# Side-chain swaps in a minibinder against TsaE

An acidic surface with exposed hydrophobic groups poses a chemical problem: a binder must cover the nonpolar patches without stranding the neighboring carboxylates and backbone groups away from water. The site studied here, on the bacterial tRNA threonylcarbamoyladenosine biosynthesis protein TsaE, was of this kind. All structures and binding effects below were computed, not measured.

Target sequence: MSPITFSVNSINDLSKVAEKIHKLSSYNRIFLFDGEMGSGKTTLIKYIVALFGIKEASSPTFSIINTYLGNKSQSIYHVDCYRIENENEIENIGLLEILYGENLCFIEWPEKIHNFLPNNYVKIDINIENNLRKITIET

Starting minibinder: MSPIEEKIVEFLEAFFKAEKAEDVREMVKIHGEHKKFAKRNRGSREYRLLKKVAKFMFHLILEAIAEEKARAQ

Folding the sequences together gives this model.
């Protein structure tokens, strides 16, 4: 499928990206966020989960997994894989159950868990070039 | 067999049925249920066995995921 790219220069632009991803969440469960440290992955995810009625999302960098309950009683997982170092951690924190369950998963640093991912996911790439943020969505 | 060992057999039977059906999602579900059971029985003499069974299931799930990925592309 053809990627969709957004140029993000304002909060309004970011909100439009979040709305697109929210719409895609009707057909997709797994969303992978790729981008350098400080590129805006966590901020974009906060905007997305706000569309489900979640007002106080926080970074799960230390907890690895944050779980939220959306407006329609759906479970939503925000996962930050940055600190994952080995297979035992993946087993112990219950990440497979999340990846292979029925609920929405927004995942930062997904390369750390590549070999555990289901086949179907949406990729979101956040790239900063010349102080311009471009966000590409691939289904 | 102890009641815990009987439960382990039940988990393994369901797990291998899911594996034969190539149902990775069900394998993951059964593994998770087994881990919850193991956690409830941390003080039991069977706890080391419960952990070994959980690890065994985990590695079979990884193999099943790899096979599923190979079939997809």
């Amino acid at each position: 499928m053809s990627p969709i790219t957004f140029s993000v220069n304002s909060i309004n632009d970011l909100s439009k990206v979040a709305e697109k991803i929210h719409k895609l969440s009707s057909y997709n469960r797994i969303f992978l966020f790729d981008g350098e440290m400080g590129s805006g992955k966590t901020t974009l995810i906060k905007y997305i989960v706000a569309l489900f009625g979640i007002k106080e999302a926080s970074s799960p960098t230390f907890s690895i997994i944050n779980t939220y309950l959306g407006n329609k009683s759906q479970s939503i997982y925000h996962v930050d894989c940055y600190r994952i170092e080995n297979e035992n951690e993946i087993e112990n924190i219950g990440l497979l159950e999340i990846l292979y369950g029925e609920n929405l998963c927004f995942i930062e640093w997904p390369e750390k868990i590549h070999n555990f991912l289901p086949n179907n996911y949406v990729k979101i790439d956040i790239n900063i070039e010349n102080n311009l943020r471009k966000i590409t969505i691939e289904t | 067999m102890s009641p815990i060992e009987e439960k382990i057999v039940e988990f393994l039977e369901a797990f291998f049925k899911a594996e034969k059906a190539e149902d990775v999602r069900e394998m993951v579900k059964i593994h998770g249920e087994h881990k919850k059971f193991a956690k409830r029985n941390r003080g039991s003499r069977e706890y080391r066995l419960l952990k070994k069974v959980a690890k065994f299931m985990f590695h079979l799930i990884l193999e099943a995921i790899a096979e599923e990925k190979a079939r997809a592309q």

The 73-residue binder used helices 2 and 3 to face target glutamates E87, E91 and E97, the hydrophobic L96 and Y100, and a loop from H114 to N119. Residues numbered above 73 belong to the target, as does R29; all others named are the binder's. Each round was compared with the reference, the best design up to that point.

## The acidic helix and the H114–N119 loop

In round 1, K35Q+A54K+L62E was predicted to bind more loosely than the starting design. Q35 lost the lysine's salt bridge to target E97 and hydrogen bond to the E91 backbone, while K55 lost its links to N88 and E91. K54 rested against E91, but E62 brought negative charge near E87, a plausible penalty that was not isolated.

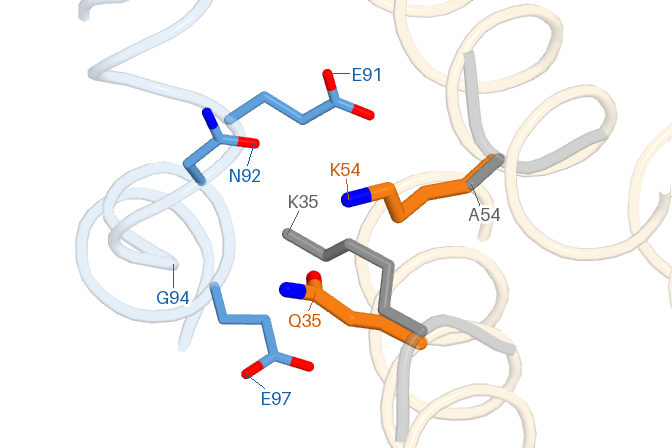
K35Q and A54K near target E91 and E97, with old side chains gray, new ones orange and target residues blue. In every panel, a dashed line is a polar contact in that particular model; the text counts only contacts that most of the models share.

In round 2, K69Q was the better predicted binder and became the reference. The helix 3 lysine had hydrogen-bonded to the backbone of target L117; glutamine kept that bond and also reached the H114 backbone. Binder E68 and A72 now engaged N119. An amide can both donate and accept hydrogen bonds, which may suit exposed loop backbone.

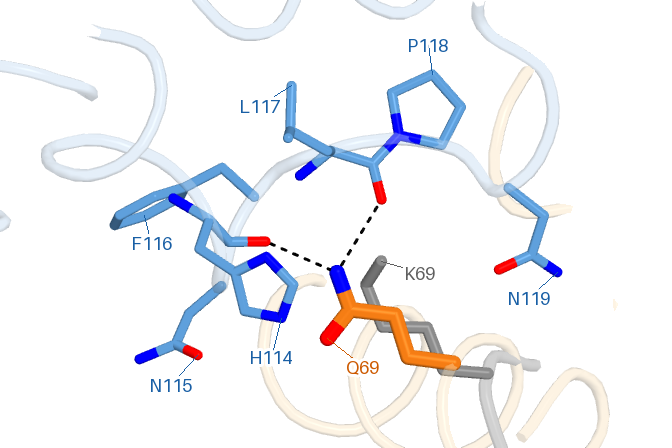
K69Q beside the target loop from H114 to N119.

All told, the round 3 variant, K35A+A54F+K55N, was modelled as binding far more weakly. A35 made no lasting contact, N55 only grazed E91, and H31 lost its packing there. F54 lay against E91, but a ring probably could not make up for the loss of both lysines beside the glutamates.

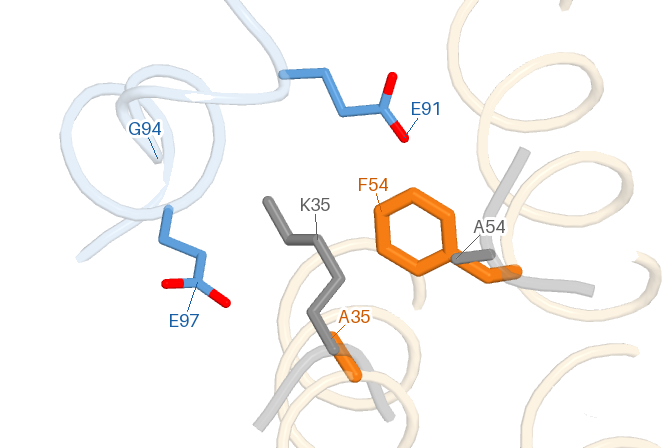
K35A and A54F near target E91 and E97.

## Around Y100 and F116

Under R25H+I65N+A72S, in round 4, predicted binding was much worse, and the binder could not be placed reliably. The swaps replaced an arginine bonded to the Y100 and G101 backbone, an isoleucine touching Y100 and F116, and an alanine against N119. Their separate costs were unresolved.

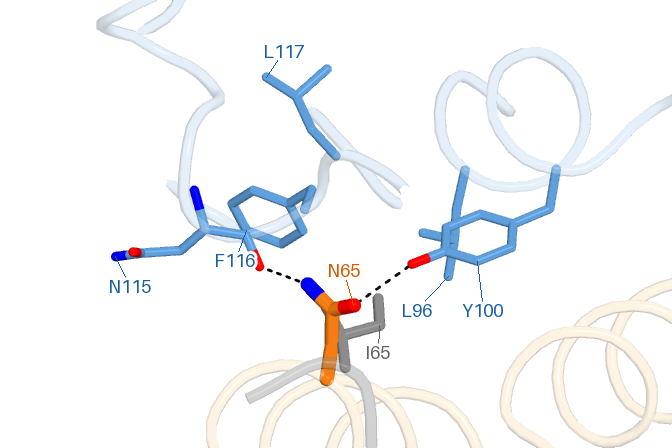
I65N near target Y100 and F116.

In round 5, the model indicated that I65F alone probably impaired recognition severely. No dependable complex emerged. Isoleucine had fitted against both Y100 and F116, so this helix 3 position appeared to need a particular shape as well as hydrophobicity.

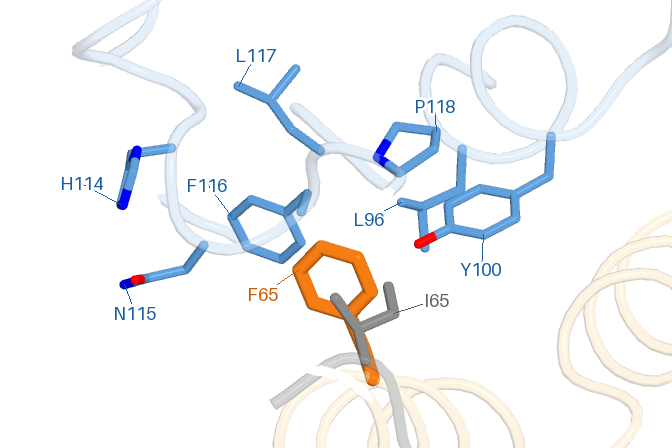
I65F near target L96, Y100 and F116.

In round 6, L62R+E68W+Q69I was expected to bind far more loosely. R62 gained a salt bridge to E87 and W68 lay against N119, but the hydrogen bonds from positions 68 and 69 to the loop disappeared, as did the A72 contact. Losing this polar attachment may have outweighed the new charge pair.

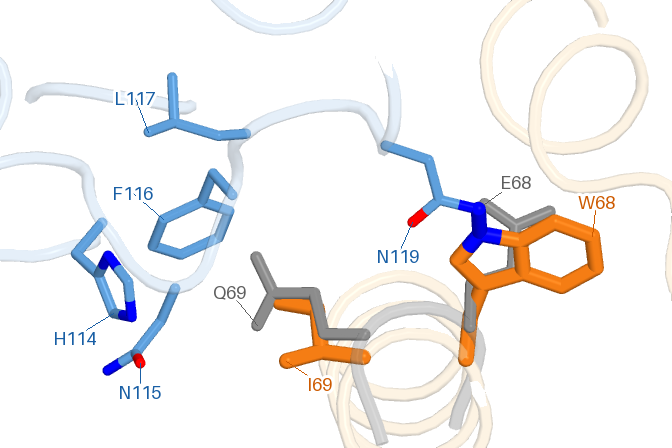
Q69I and E68W beside target H114, L117 and N119.

## Helix 2 and the neighboring face of helix 3

In round 7, neither K35R nor the reference was clearly the better predicted binder. Arginine kept the hydrogen bond to the E91 backbone and packed against that residue, but lost the E97 salt bridge, apparently at little cost.

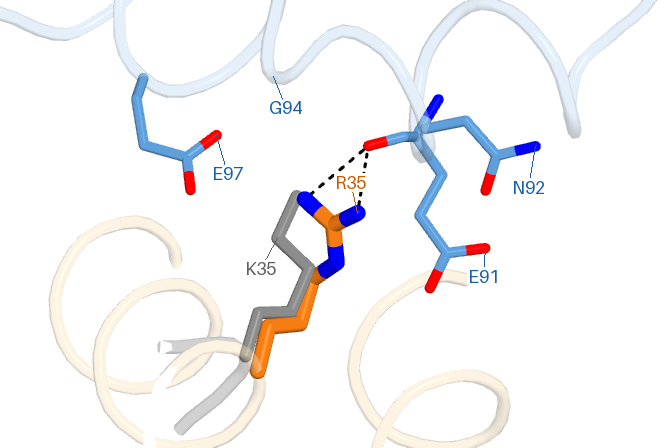
K35R near target E91 and E97.

Round 8's R25V+A54S+F58E variant was computed to bind much more weakly, with no trustworthy binding geometry. F58 had spanned E87, E91, L96 and F116, so glutamate there would put negative charge among acidic and nonpolar groups. R25V also removed backbone-bonding capacity, leaving the blame unassigned.

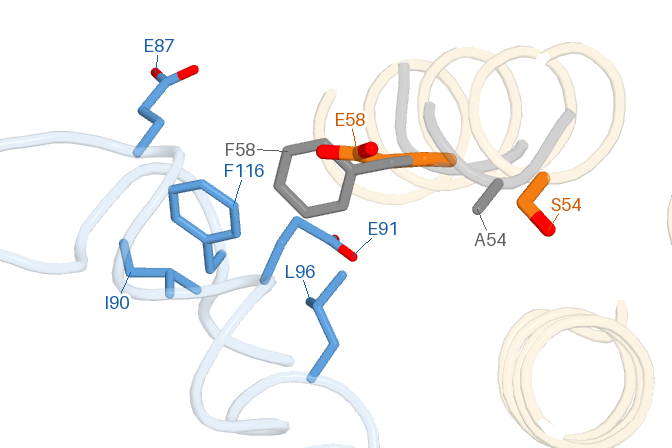
F58E and A54S near target E87, E91, L96 and F116.

With V28L, in round 9, modelled binding was worse. Valine on helix 2 had touched L96, E97 and Y100; leucine lost E97, and K35 lost its bonds to E91 and E97. Although R25 gained a salt bridge to E102, the larger side chain probably disturbed the helix's seating.

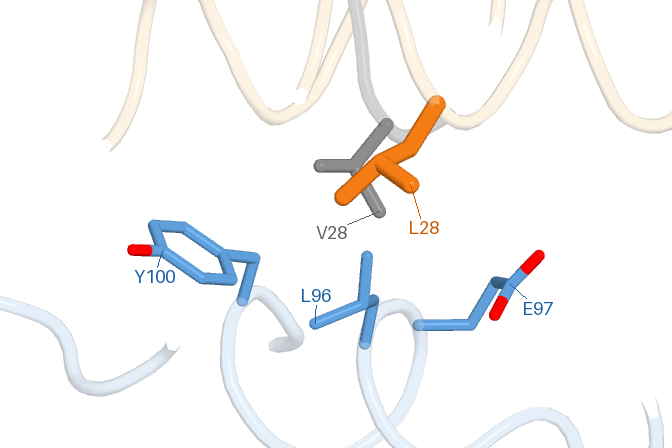
V28L against target L96, E97 and Y100.

In round 10, K35S probably left recognition intact, according to the model. Serine made no persistent target contact, and F58 traded E87 for I90. The lysine's bonds therefore seemed dispensable, perhaps because exposed charges are already well satisfied by water.

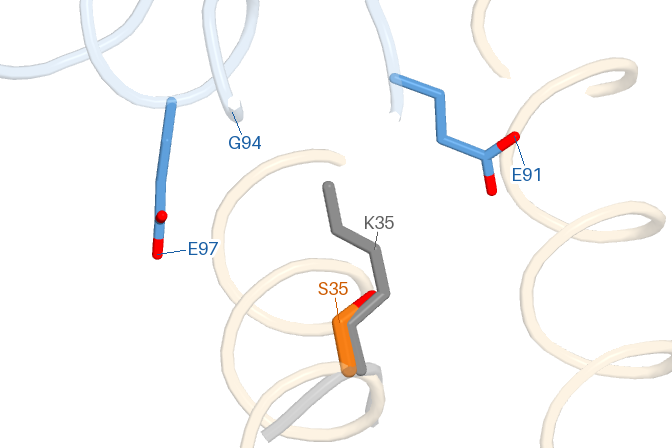
K35S near target E91 and E97.

V24R, in round 11, was predicted to loosen binding. Arginine lay against Y100 as valine had, while the distant A72 contact with N119 lapsed. The contacts offered no clear explanation.

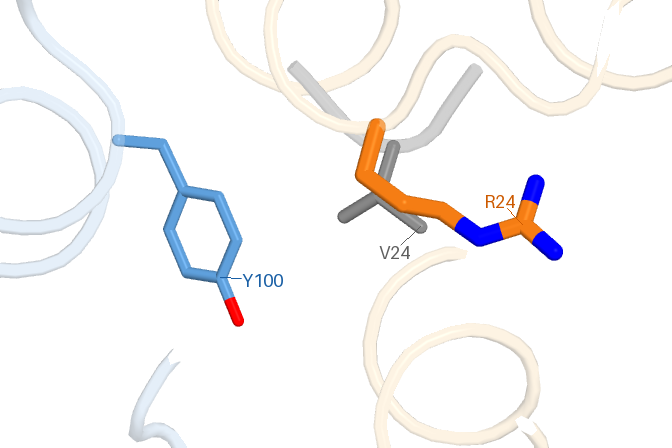
V24R beside target Y100.

In round 12, the reference was a far better predicted binder than R25E+G32D+A54S. E25 still touched Y100 but could not donate the arginine's hydrogen bonds to the Y100 and G101 backbone. D32 placed negative charge beside E97, while S54 only brushed E91. Either acidic swap could have been responsible.

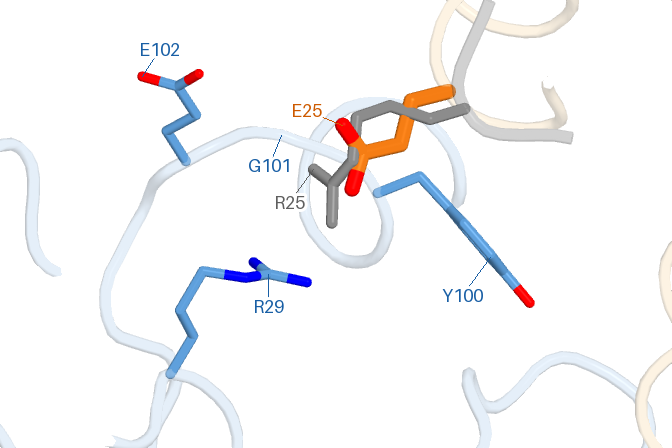
R25E near target R29, Y100, G101 and E102.

## The hydrophobic patch and its rim

Overall, round 13's V28Q variant was modelled as a much weaker binder and found no reliable orientation. A longer, polar side chain was probably ill suited to the space against L96 and Y100. Together with V28L, this suggested a preference for a compact nonpolar residue.

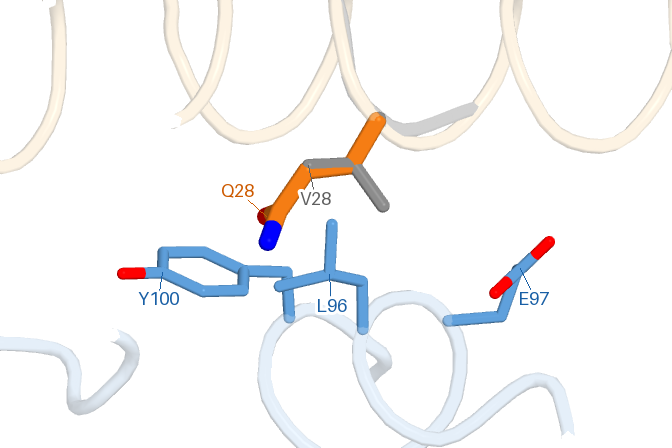
V28Q, laid onto the earlier design's pose, near target L96, E97 and Y100.

Under I65L, in round 14, computed binding was far worse. Leucine retained F116 but lost Y100, and the E68 and A72 contacts with N119 and the Q69 bond to L117 also vanished. Since the two residues are isomers, isoleucine's branching probably helped position the end of helix 3.

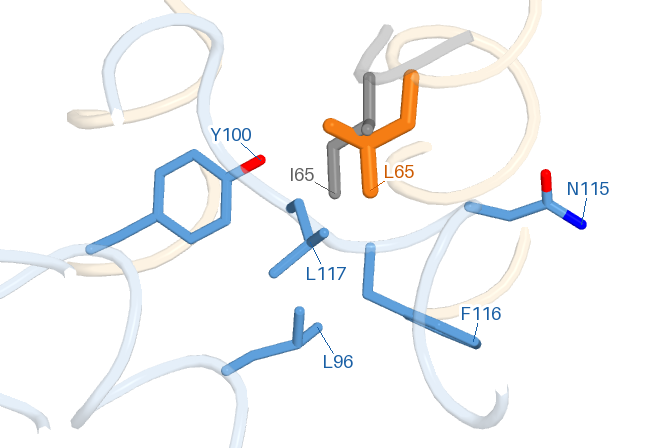
I65L near target Y100, F116 and L117.

In round 15, the model indicated that L62K probably enhanced recognition, and it was carried forward. Lysine preserved leucine's packing on F116 and added a salt bridge to E87. Its hydrocarbon stem and charged tip appeared to suit this boundary. Arginine had formed the same bridge in round 6, where accompanying swaps may have masked a benefit.

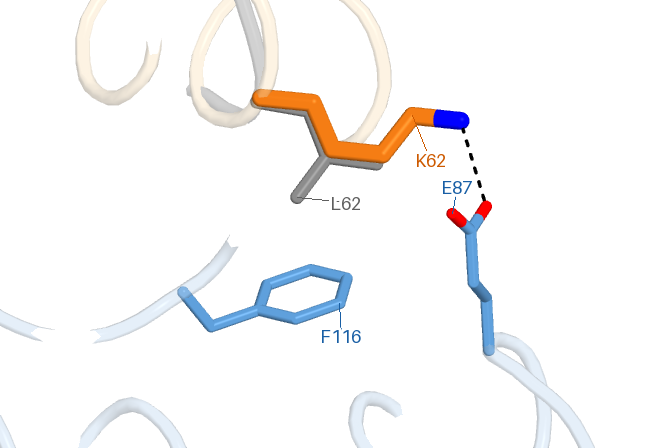
L62K beside target E87 and F116.

Round 16's V28I+K62V+I65K was expected to bind far more loosely, and its placement was uncertain. It enlarged residue 28, removed the charge that had paired with E87, and put lysine where isoleucine had met the target's aromatic rings. The results for individual swaps at these positions made each a plausible contributor.

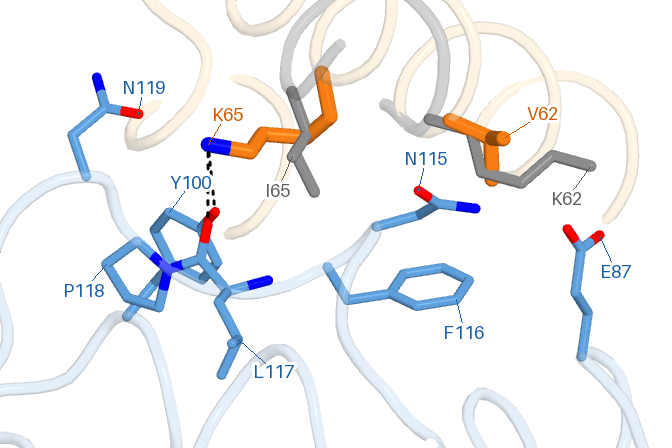
I65K and K62V near target E87, Y100 and F116.

## Around E91

In round 17, predictions did not separate K35M from the reference. Methionine packed on E91 without either of the lysine's polar bonds. As with arginine and serine, the result suggested a tolerant position.

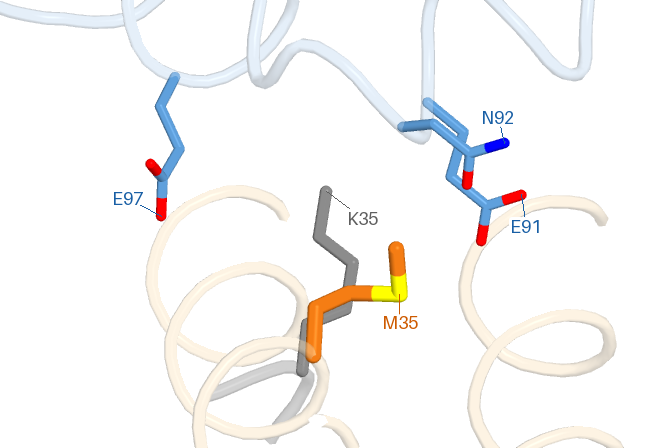
K35M near target E91 and E97.

All told, round 18's H31F+K55H+H59G variant was predicted to bind more strongly and became the reference. H55 replaced the lysine's N88 hydrogen bond and E91 salt bridge with hydrogen bonding and packing on E91. F31 gave up the histidine's bond to E91 and made only glancing contacts, while position 59 had no stable contact before or after. F58 gained I90. Closer packing may have helped, but no single swap could be credited.

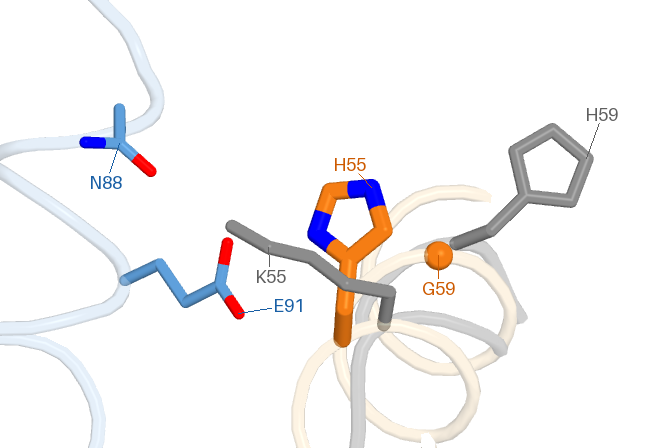
K55H and H59G near target N88 and E91.

## The complete interface

The best design combined H31F+K55H+H59G+L62K+K69Q. It was predicted to bind far better than the start, with a confidently modelled interface.

Final minibinder: MSPIEEKIVEFLEAFFKAEKAEDVREMVKIFGEHKKFAKRNRGSREYRLLKKVAHFMFGLIKEAIAEEQARAQ

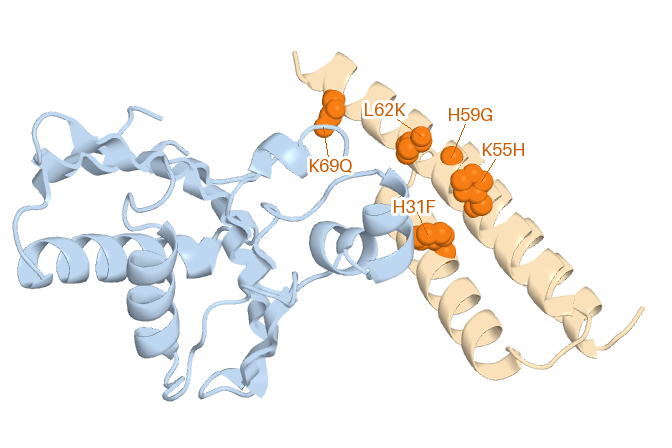
The final complex, with the target pale blue, the binder pale orange and side chains that differ from the start as orange spheres.

The predictions favored a closely fitted nonpolar center: valine at binder positions 24 and 28 against target Y100, with V28 also reaching L96, and isoleucine at 65 against Y100 and F116. F58 over L96 and F116, and R25 bonded to the Y100 and G101 backbone, were also retained, though both were changed only alongside other swaps.

At the rim, the predictions favored lysine at 62 to pair with E87 while covering F116, and glutamine at 69 to bond with the loop backbone. Histidine at 55 met E91 as part of a favorable combination, and position 35 accepted varied side chains. The changes to avoid were enlarging or reshaping residues 28 and 65, placing arginine at 24 and, on evidence from combined swaps only, removing hydrogen bonds to the target's backbone at 25 and 69 or adding carboxylates beside its glutamates.